Researcher: The target is large ribosomal subunit protein mL49 from Agaricomycetes, and the binder is a 92-residue minibinder.

Target sequence: MASPTTASIQPLKQLPYLIRRNANSNLPVYTDIRNAGTRHLLNVRNVEGDIDALARDISSSLFPANTSEATKMRIHTIRSRHLVIQGGRWKNEVMDWLQKRGF

Starting design: SIEELLREWAREVARRLSRRERREFEDVFELFLKEDLEDFRRAPSRSEEDFKRMADEIMEDMLGVFKRILGGRGAEERVRELRRMWRRLRGQ

The two are predicted to dock like this:
Amino acid sequence: MASPTTASIQPLKQLPYLIRRNANSNLPVYTDIRNAGTRHLLNVRNVEGDIDALARDISSSLFPANTSEATKMRIHTIRSRHLVIQGGRWKNEVMDWLQKRGF
Amino acid sequence: SIEELLREWAREVARRLSRRERREFEDVFELFLKEDLEDFRRAPSRSEEDFKRMADEIMEDMLGVFKRILGGRGAEERVRELRRMWRRLRGQ
């Protein structure tokens, strides 16, 4: 009998941060769209651990260096647990990035 | 209301920023103000003291944003100044 009730999901990604999924089992990445759709904020909520390390990792690896996206991206951390990304419509990219890292 | 005071304070903070930096700051401010107000409305209890605590937390968060936008030069002194301003506004 295959019962996957265990915490056999490896939480040990050797990363200094953790993002827990919300009650709907989705990554807690939310979009706020401003001013006729031209400004987008992403809010990654409830980050545990070293959120500044998360911010640095996203900043350096979400987009290749010297791309327009990497140049435009601004990241802020709030209460050491929320991360806000500004500069583009990047929800899918951020979710994929997180999923690749096991979140 | 404490919300109006927080908005007044945020405008003073934004005045210390360039036009592009101001938009960056204000977008984050509106995001968290709206989210915290929505969470507050859903709470089982909504006291004036709870609302003041929420506003203090938003203020500290936004000082962090301000500091990051400035990038360190004189940021600590300006942060202390703006924190004092908030305390005066709120304590009145």

How does this design sit on the target?

Modeller: Its second and third helices lie against the target's arginine-rich strands. From helix 2, Leu31 rests on target Asp32, Leu41, Asn43 and Val84, Glu24 reaches target Arg74 and His76, and Asp27 and Glu35 pair with target arginines. From helix 3, Glu57 and Asp61 pair with target Arg79 in a loop, while Val65, Arg68 and Ile69 gather around target His76. All structures and outcomes here are computed predictions, plausible but untested by experiment.

Researcher: With the start as our incumbent, is the E26D variant a stronger or weaker binder?

Modeller: Neither, it is predicted to be about on par, so the incumbent stays. Either acid at this helix 2 position only grazes target Arg34, so shortening it probably changes little.

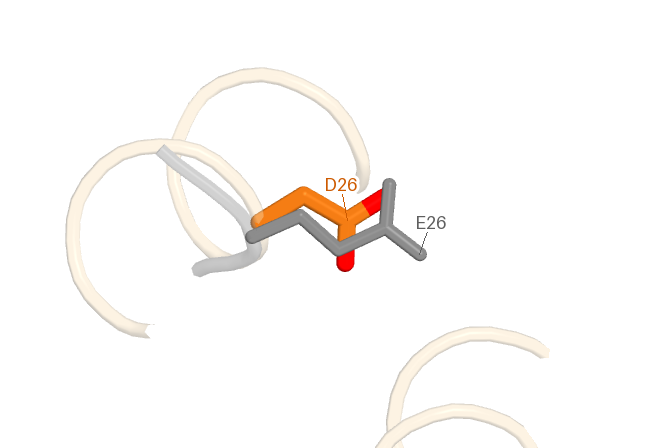
E26D, with no target residue near enough to draw; close-ups show the old side chain in gray, the new in orange and target residues in blue. The close-ups each come from a single predicted structure, whose polar contacts are dashed; some don't hold up in repeat predictions, and the text doesn't count them.

Researcher: Does F32V make a better binder?

Modeller: Yes, a far better one in the prediction, and it becomes the incumbent. Binder Phe32 lies against target Ile78, His82 and Val84, whereas valine touches only Ile78. Binder Asp36 and Asp39 gain salt bridges to target Arg81 and Arg45, and binder Glu35 trades its hydrogen bond to target Asn43 for packing against Arg45. The smaller side chain may let helix 2 settle closer.

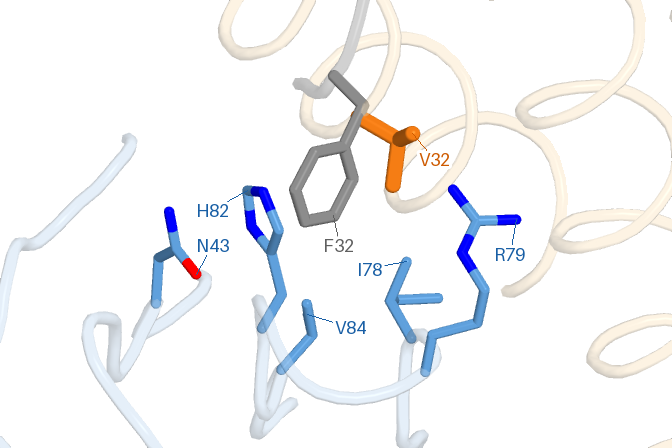
F32V among target Asn43, Ile78, Arg79, His82 and Val84.

Researcher: Is D36W an improvement on that?

Modeller: No, it is modelled as roughly equal and is not kept. Tryptophan gives up the bridge to target Arg81 and finds no stable partner. Binder Asp39 and Glu57 lose their bridges too, while Glu35 regains its bond to target Asn43. Those bridges appear dispensable here.

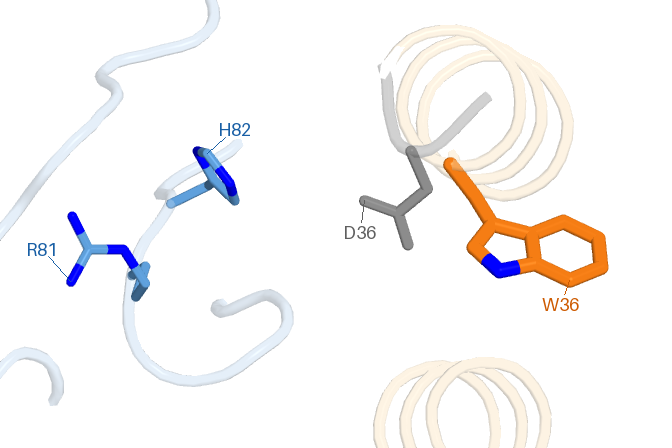
D36W beside target Arg81 and His82.

Researcher: Do D27F and R68L together damage the interface?

Modeller: Yes, predicted binding suffers greatly. Binder Asp27 loses its salt bridge to target Arg39, and binder Arg68 its hydrogen bond to target His76. The binder shifts, placing phenylalanine on target Tyr30, Thr31 and Asp32, and leucine on target Val84 and Gln86. The polar contacts may hold the helices in register, but neither replacement can be blamed alone.

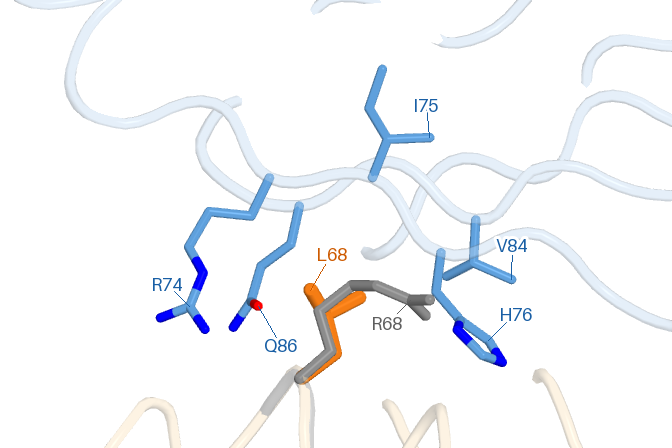
R68L near target Arg74, His76, Val84 and Gln86, with the old binder laid onto the new pose.

Researcher: Is E24R stronger or weaker than the incumbent?

Modeller: Much weaker, by prediction. Binder Glu24 lies against target Arg74, hydrogen-bonds to His76 and has a backbone bond with Gln86. With arginine, the binder cannot be placed reliably. A positive charge beside target Arg74 is a plausible cause.

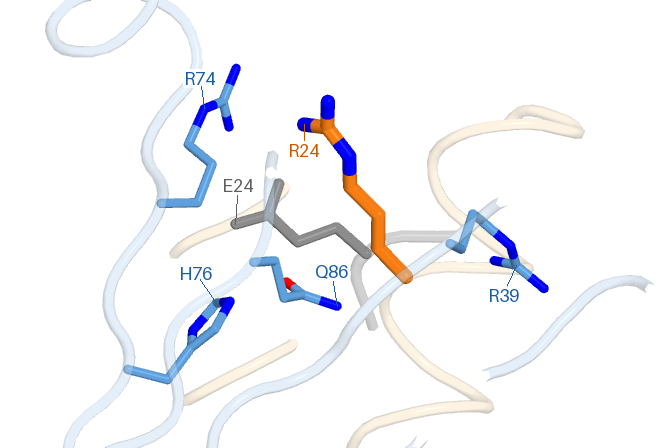
E24R with target Arg39, Arg74, His76 and Gln86.

Researcher: Is the variant with R23Y and E30V a better binder?

Modeller: No, it is expected to be poorer. Tyrosine replaces a like-charge encounter with packing on target Arg39, and valine leans on target Arg34, which the glutamate only brushes. Both look helpful, so these contacts don't explain the result, although binder Arg68 does lose its packing against target His76.

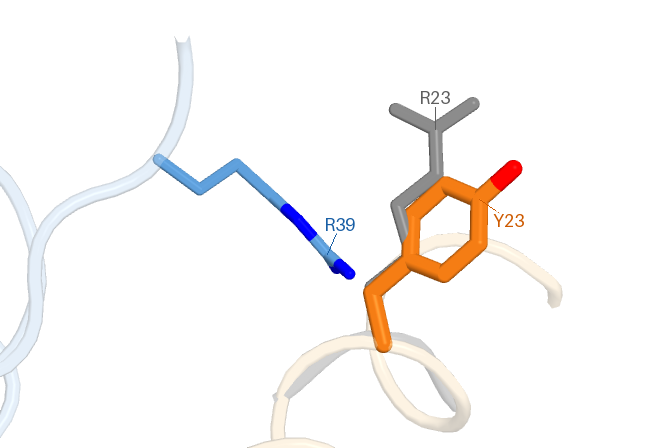
R23Y next to target Arg39.

Researcher: Does D61Y improve on the incumbent?

Modeller: No, it is a large predicted step backward. On helix 3, Asp61 fits against target Ile78 and Arg79 and forms a salt bridge with the latter. The variant has no dependable placement, suggesting that this site needs the charge, the small size or both.

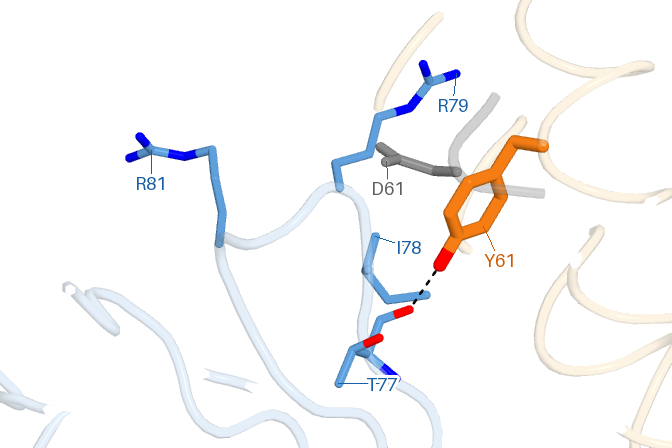
D61Y with target Thr77, Ile78, Arg79 and Arg81.

Researcher: Does combining E24Q with E57Y harm the interface?

Modeller: Yes, modelled binding suffers badly. The pair removes the binder acids facing target Arg74 and Arg79, and no trustworthy pose emerges. Lost charge pairing is a reasonable guess, though the two effects cannot be separated.

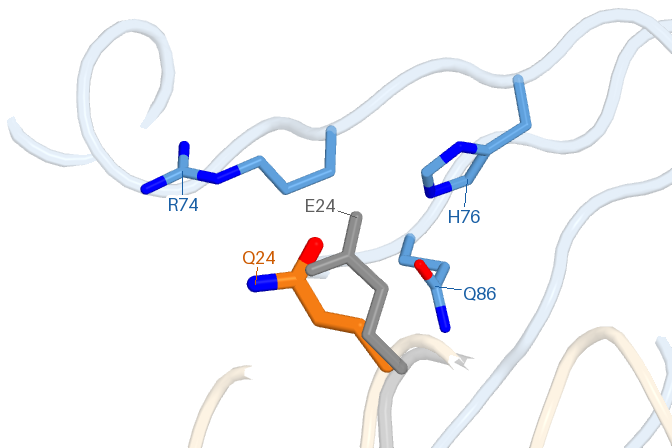
E24Q beside target Arg74, His76 and Gln86.

Researcher: Is D36E stronger or weaker?

Modeller: Neither, it is computed to be about level. The longer acid keeps the salt bridge to target Arg81, apparently doing the same job. The incumbent still carries only F32V.

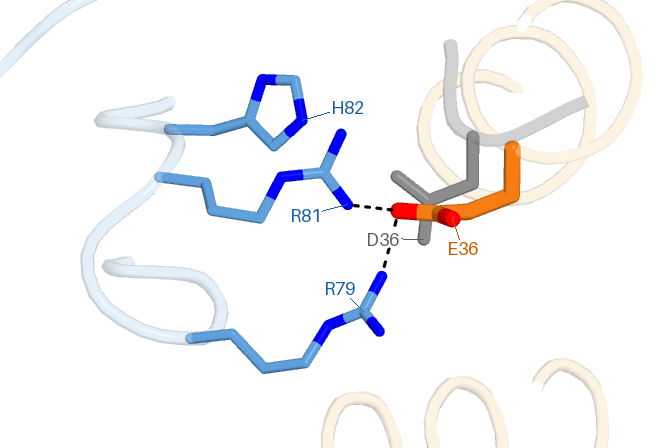
D36E near target Arg79, Arg81 and His82.

Researcher: Do E38R and R68N give a better binder?

Modeller: Yes, the pair is predicted to be better, and both carry forward. Like the arginine, binder Asn68 touches and hydrogen-bonds to target His76, but it adds backbone-mediated bonds with target Arg74 and Ile75. Binder Glu24 also gains a salt bridge to that Arg74. Binder position 38 goes from no steady contact to a like charge near target Arg45, against which binder Glu35 stops packing. A short amide seems well suited to the target's strand, but this variant doesn't isolate it.

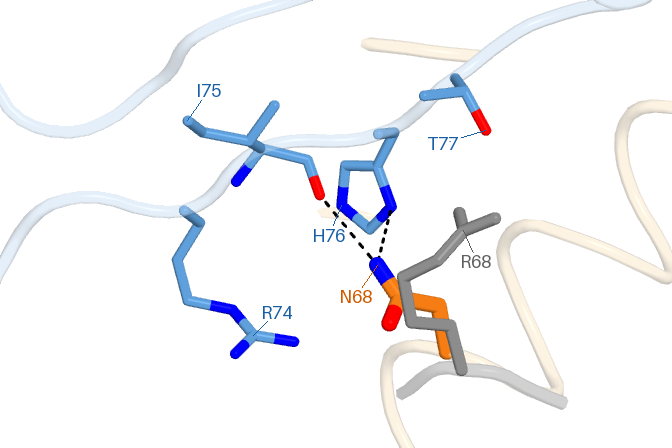
R68N along target Arg74, Ile75, His76 and Thr77.

Researcher: Is L31H with D61Y an improvement on the new incumbent?

Modeller: No, the prediction is a major setback, with no reliable pose. Histidine puts a polar ring where binder Leu31 meets target Leu41 and Val84, and tyrosine removes the acid paired with target Arg79. D61Y is already very harmful alone, so the histidine's share is unknown.

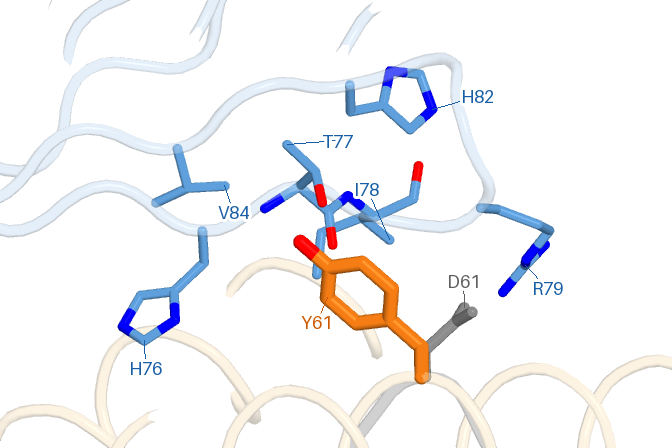
D61Y near target His76, Ile78, Arg79 and His82, with the variant laid onto the earlier design's pose.

Researcher: Does E24G damage the interface?

Modeller: Yes, binding is expected to suffer. Glycine retains the backbone bond with target Gln86, but has no side chain to pair with target Arg74 or bond to His76. That loss probably accounts for the decline.

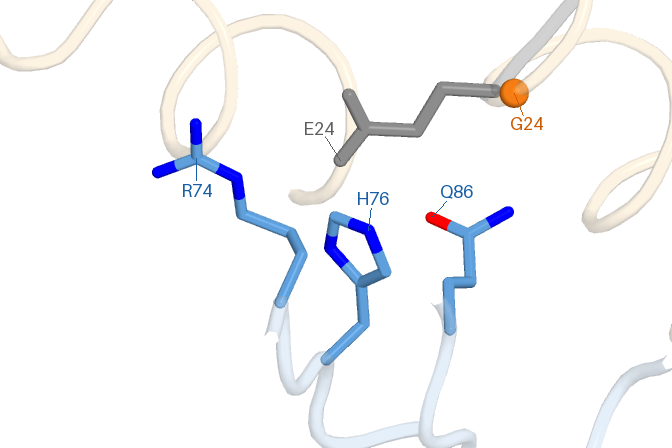
E24G with target Arg74, His76 and Gln86.

Researcher: Is the E35N variant stronger or weaker?

Modeller: Stronger, as modelled, and it becomes the incumbent. Binder Glu35 forms a salt bridge with target Arg45, whereas asparagine hydrogen-bonds to target Asn43. The shorter, neutral side chain may fit this part of the strand better, so a salt bridge need not be the best contact available.

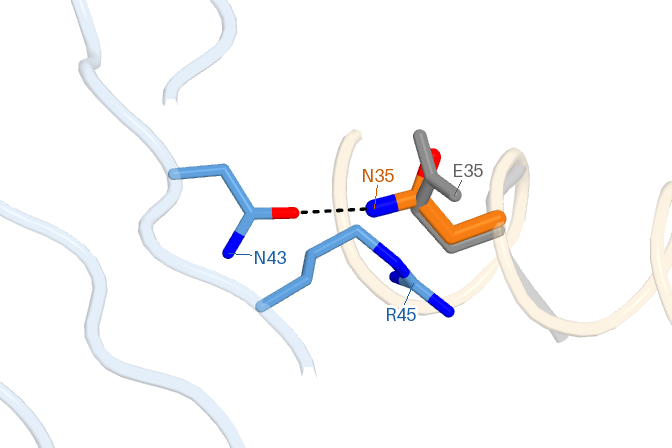
E35N beside target Asn43 and Arg45.

Researcher: On this incumbent, does E24R make a better binder?

Modeller: No, a far poorer one by prediction. The arginine keeps the backbone bond with target Gln86 and lies against it, as binder Val28 now does. But it loses the bond to target His76 and puts a like charge by target Arg74, which also loses its backbone bond with binder Asn68. Repulsion likely outweighs the added packing.

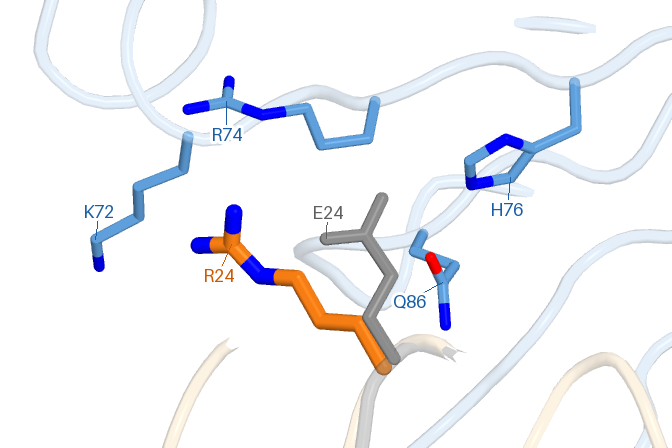
E24R among target Lys72, Arg74, His76 and Gln86.

Researcher: Are E30Q and E57D together an improvement?

Modeller: No, they are predicted to be roughly equal to the incumbent, which stays. Binder Gln30 makes fuller contact with target Arg34, while the shorter Asp57 loses the bridge to target Arg79 and hardly reaches it. The effects may be small or may cancel.

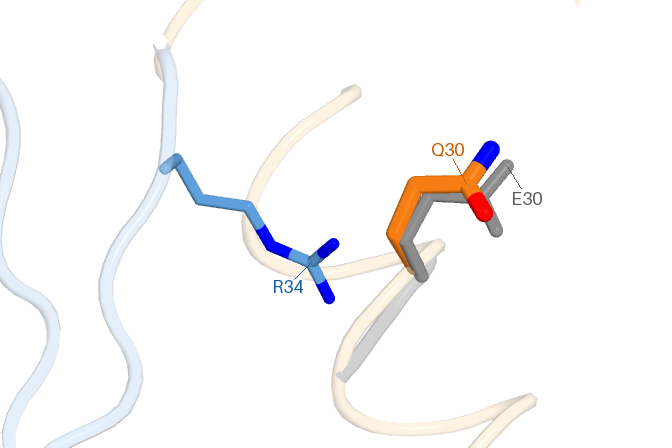
E30Q next to target Arg34.

Researcher: Does D36E with N68R hurt the interface?

Modeller: Yes, computed binding suffers. Binder Glu36 bridges target Arg79 and Arg81, where the incumbent's aspartate reaches only Arg79, and binder Arg23 gains packing on target Arg39. Binder Arg68 bonds to target His76 and Thr77 but lacks asparagine's backbone-mediated bonds with Arg74 and Ile75. Since D36E alone is neutral on an earlier incumbent, position 68 is the likelier cause.

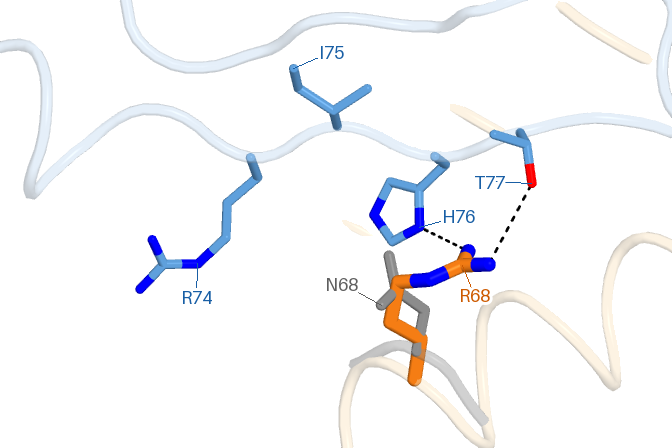
N68R along target Arg74, Ile75, His76 and Thr77.

Researcher: Is L31G stronger or weaker?

Modeller: Far weaker, in the prediction. Binder Leu31 covers target Asp32, Leu41, Asn43 and Val84, while glycine merely skims target Asp32 and Arg34. This probably leaves a gap over the hydrophobic middle of the site.

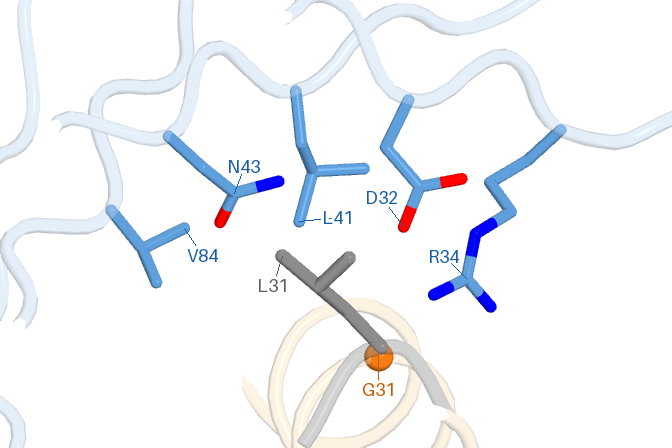
L31G facing target Asp32, Arg34, Leu41, Asn43 and Val84.

Researcher: Is the E24M version a better binder?

Modeller: No, it is modelled as poorer. Methionine preserves the packing on target Arg74 and the backbone bond with Gln86, but not the salt bridge or the bond to target His76. Packing alone seems unable to stand in for the carboxylate.

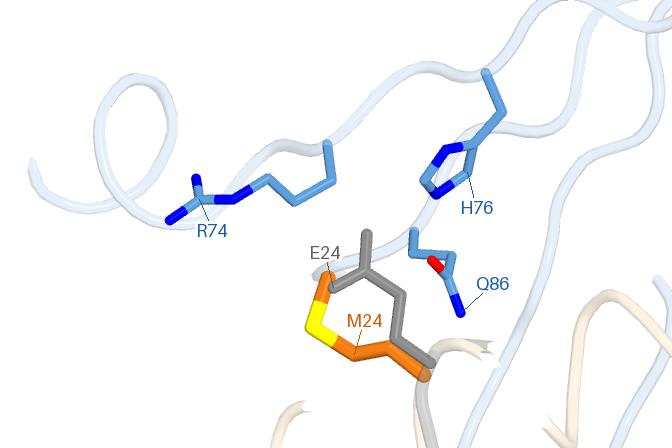
E24M with target Arg74, His76 and Gln86.

Researcher: Which design is best overall?

Modeller: The one carrying F32V, E35N, E38R and R68N. It is predicted to bind far better than the start, and its interface is modelled with confidence.

Final design: SIEELLREWAREVARRLSRRERREFEDVFELVLKNDLRDFRRAPSRSEEDFKRMADEIMEDMLGVFKNILGGRGAEERVRELRRMWRRLRGQ

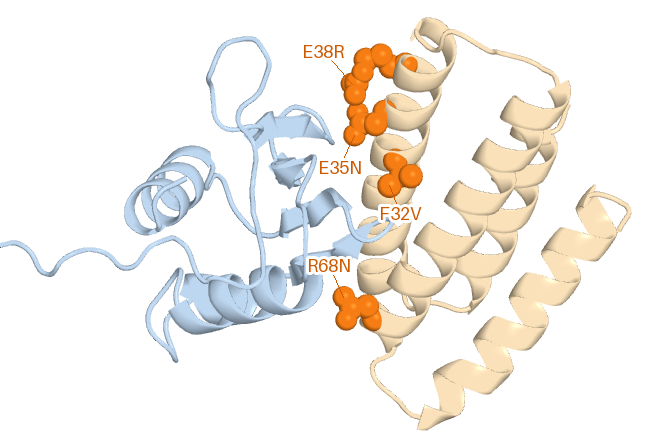
The whole final complex, with the target in pale blue, the binder in pale orange and side chains that differ from the start as orange spheres.

Researcher: What does this target want from a binder?

Modeller: The predictions favor a compact hydrophobic centre, with binder Leu31 over target Leu41 and Val84, and valine rather than phenylalanine at binder position 32, against target Ile78. Around it they favor well-placed acids, above all binder Glu24 at target Arg74 and His76, and binder Asp61 at target Arg79. Binder Asp27 may matter too, though it changes only as part of a pair. Short amides suit the strands: binder Asn35 at target Asn43 and, probably, binder Asn68 along target Arg74 to His76.

Binder positions 26 and 36 look tolerant, as do 30 and 57 for conservative replacements. The predictions argue against removing or, especially, reversing the charge at binder position 24, stripping the side chain from 31, or putting a bulky aromatic at 61.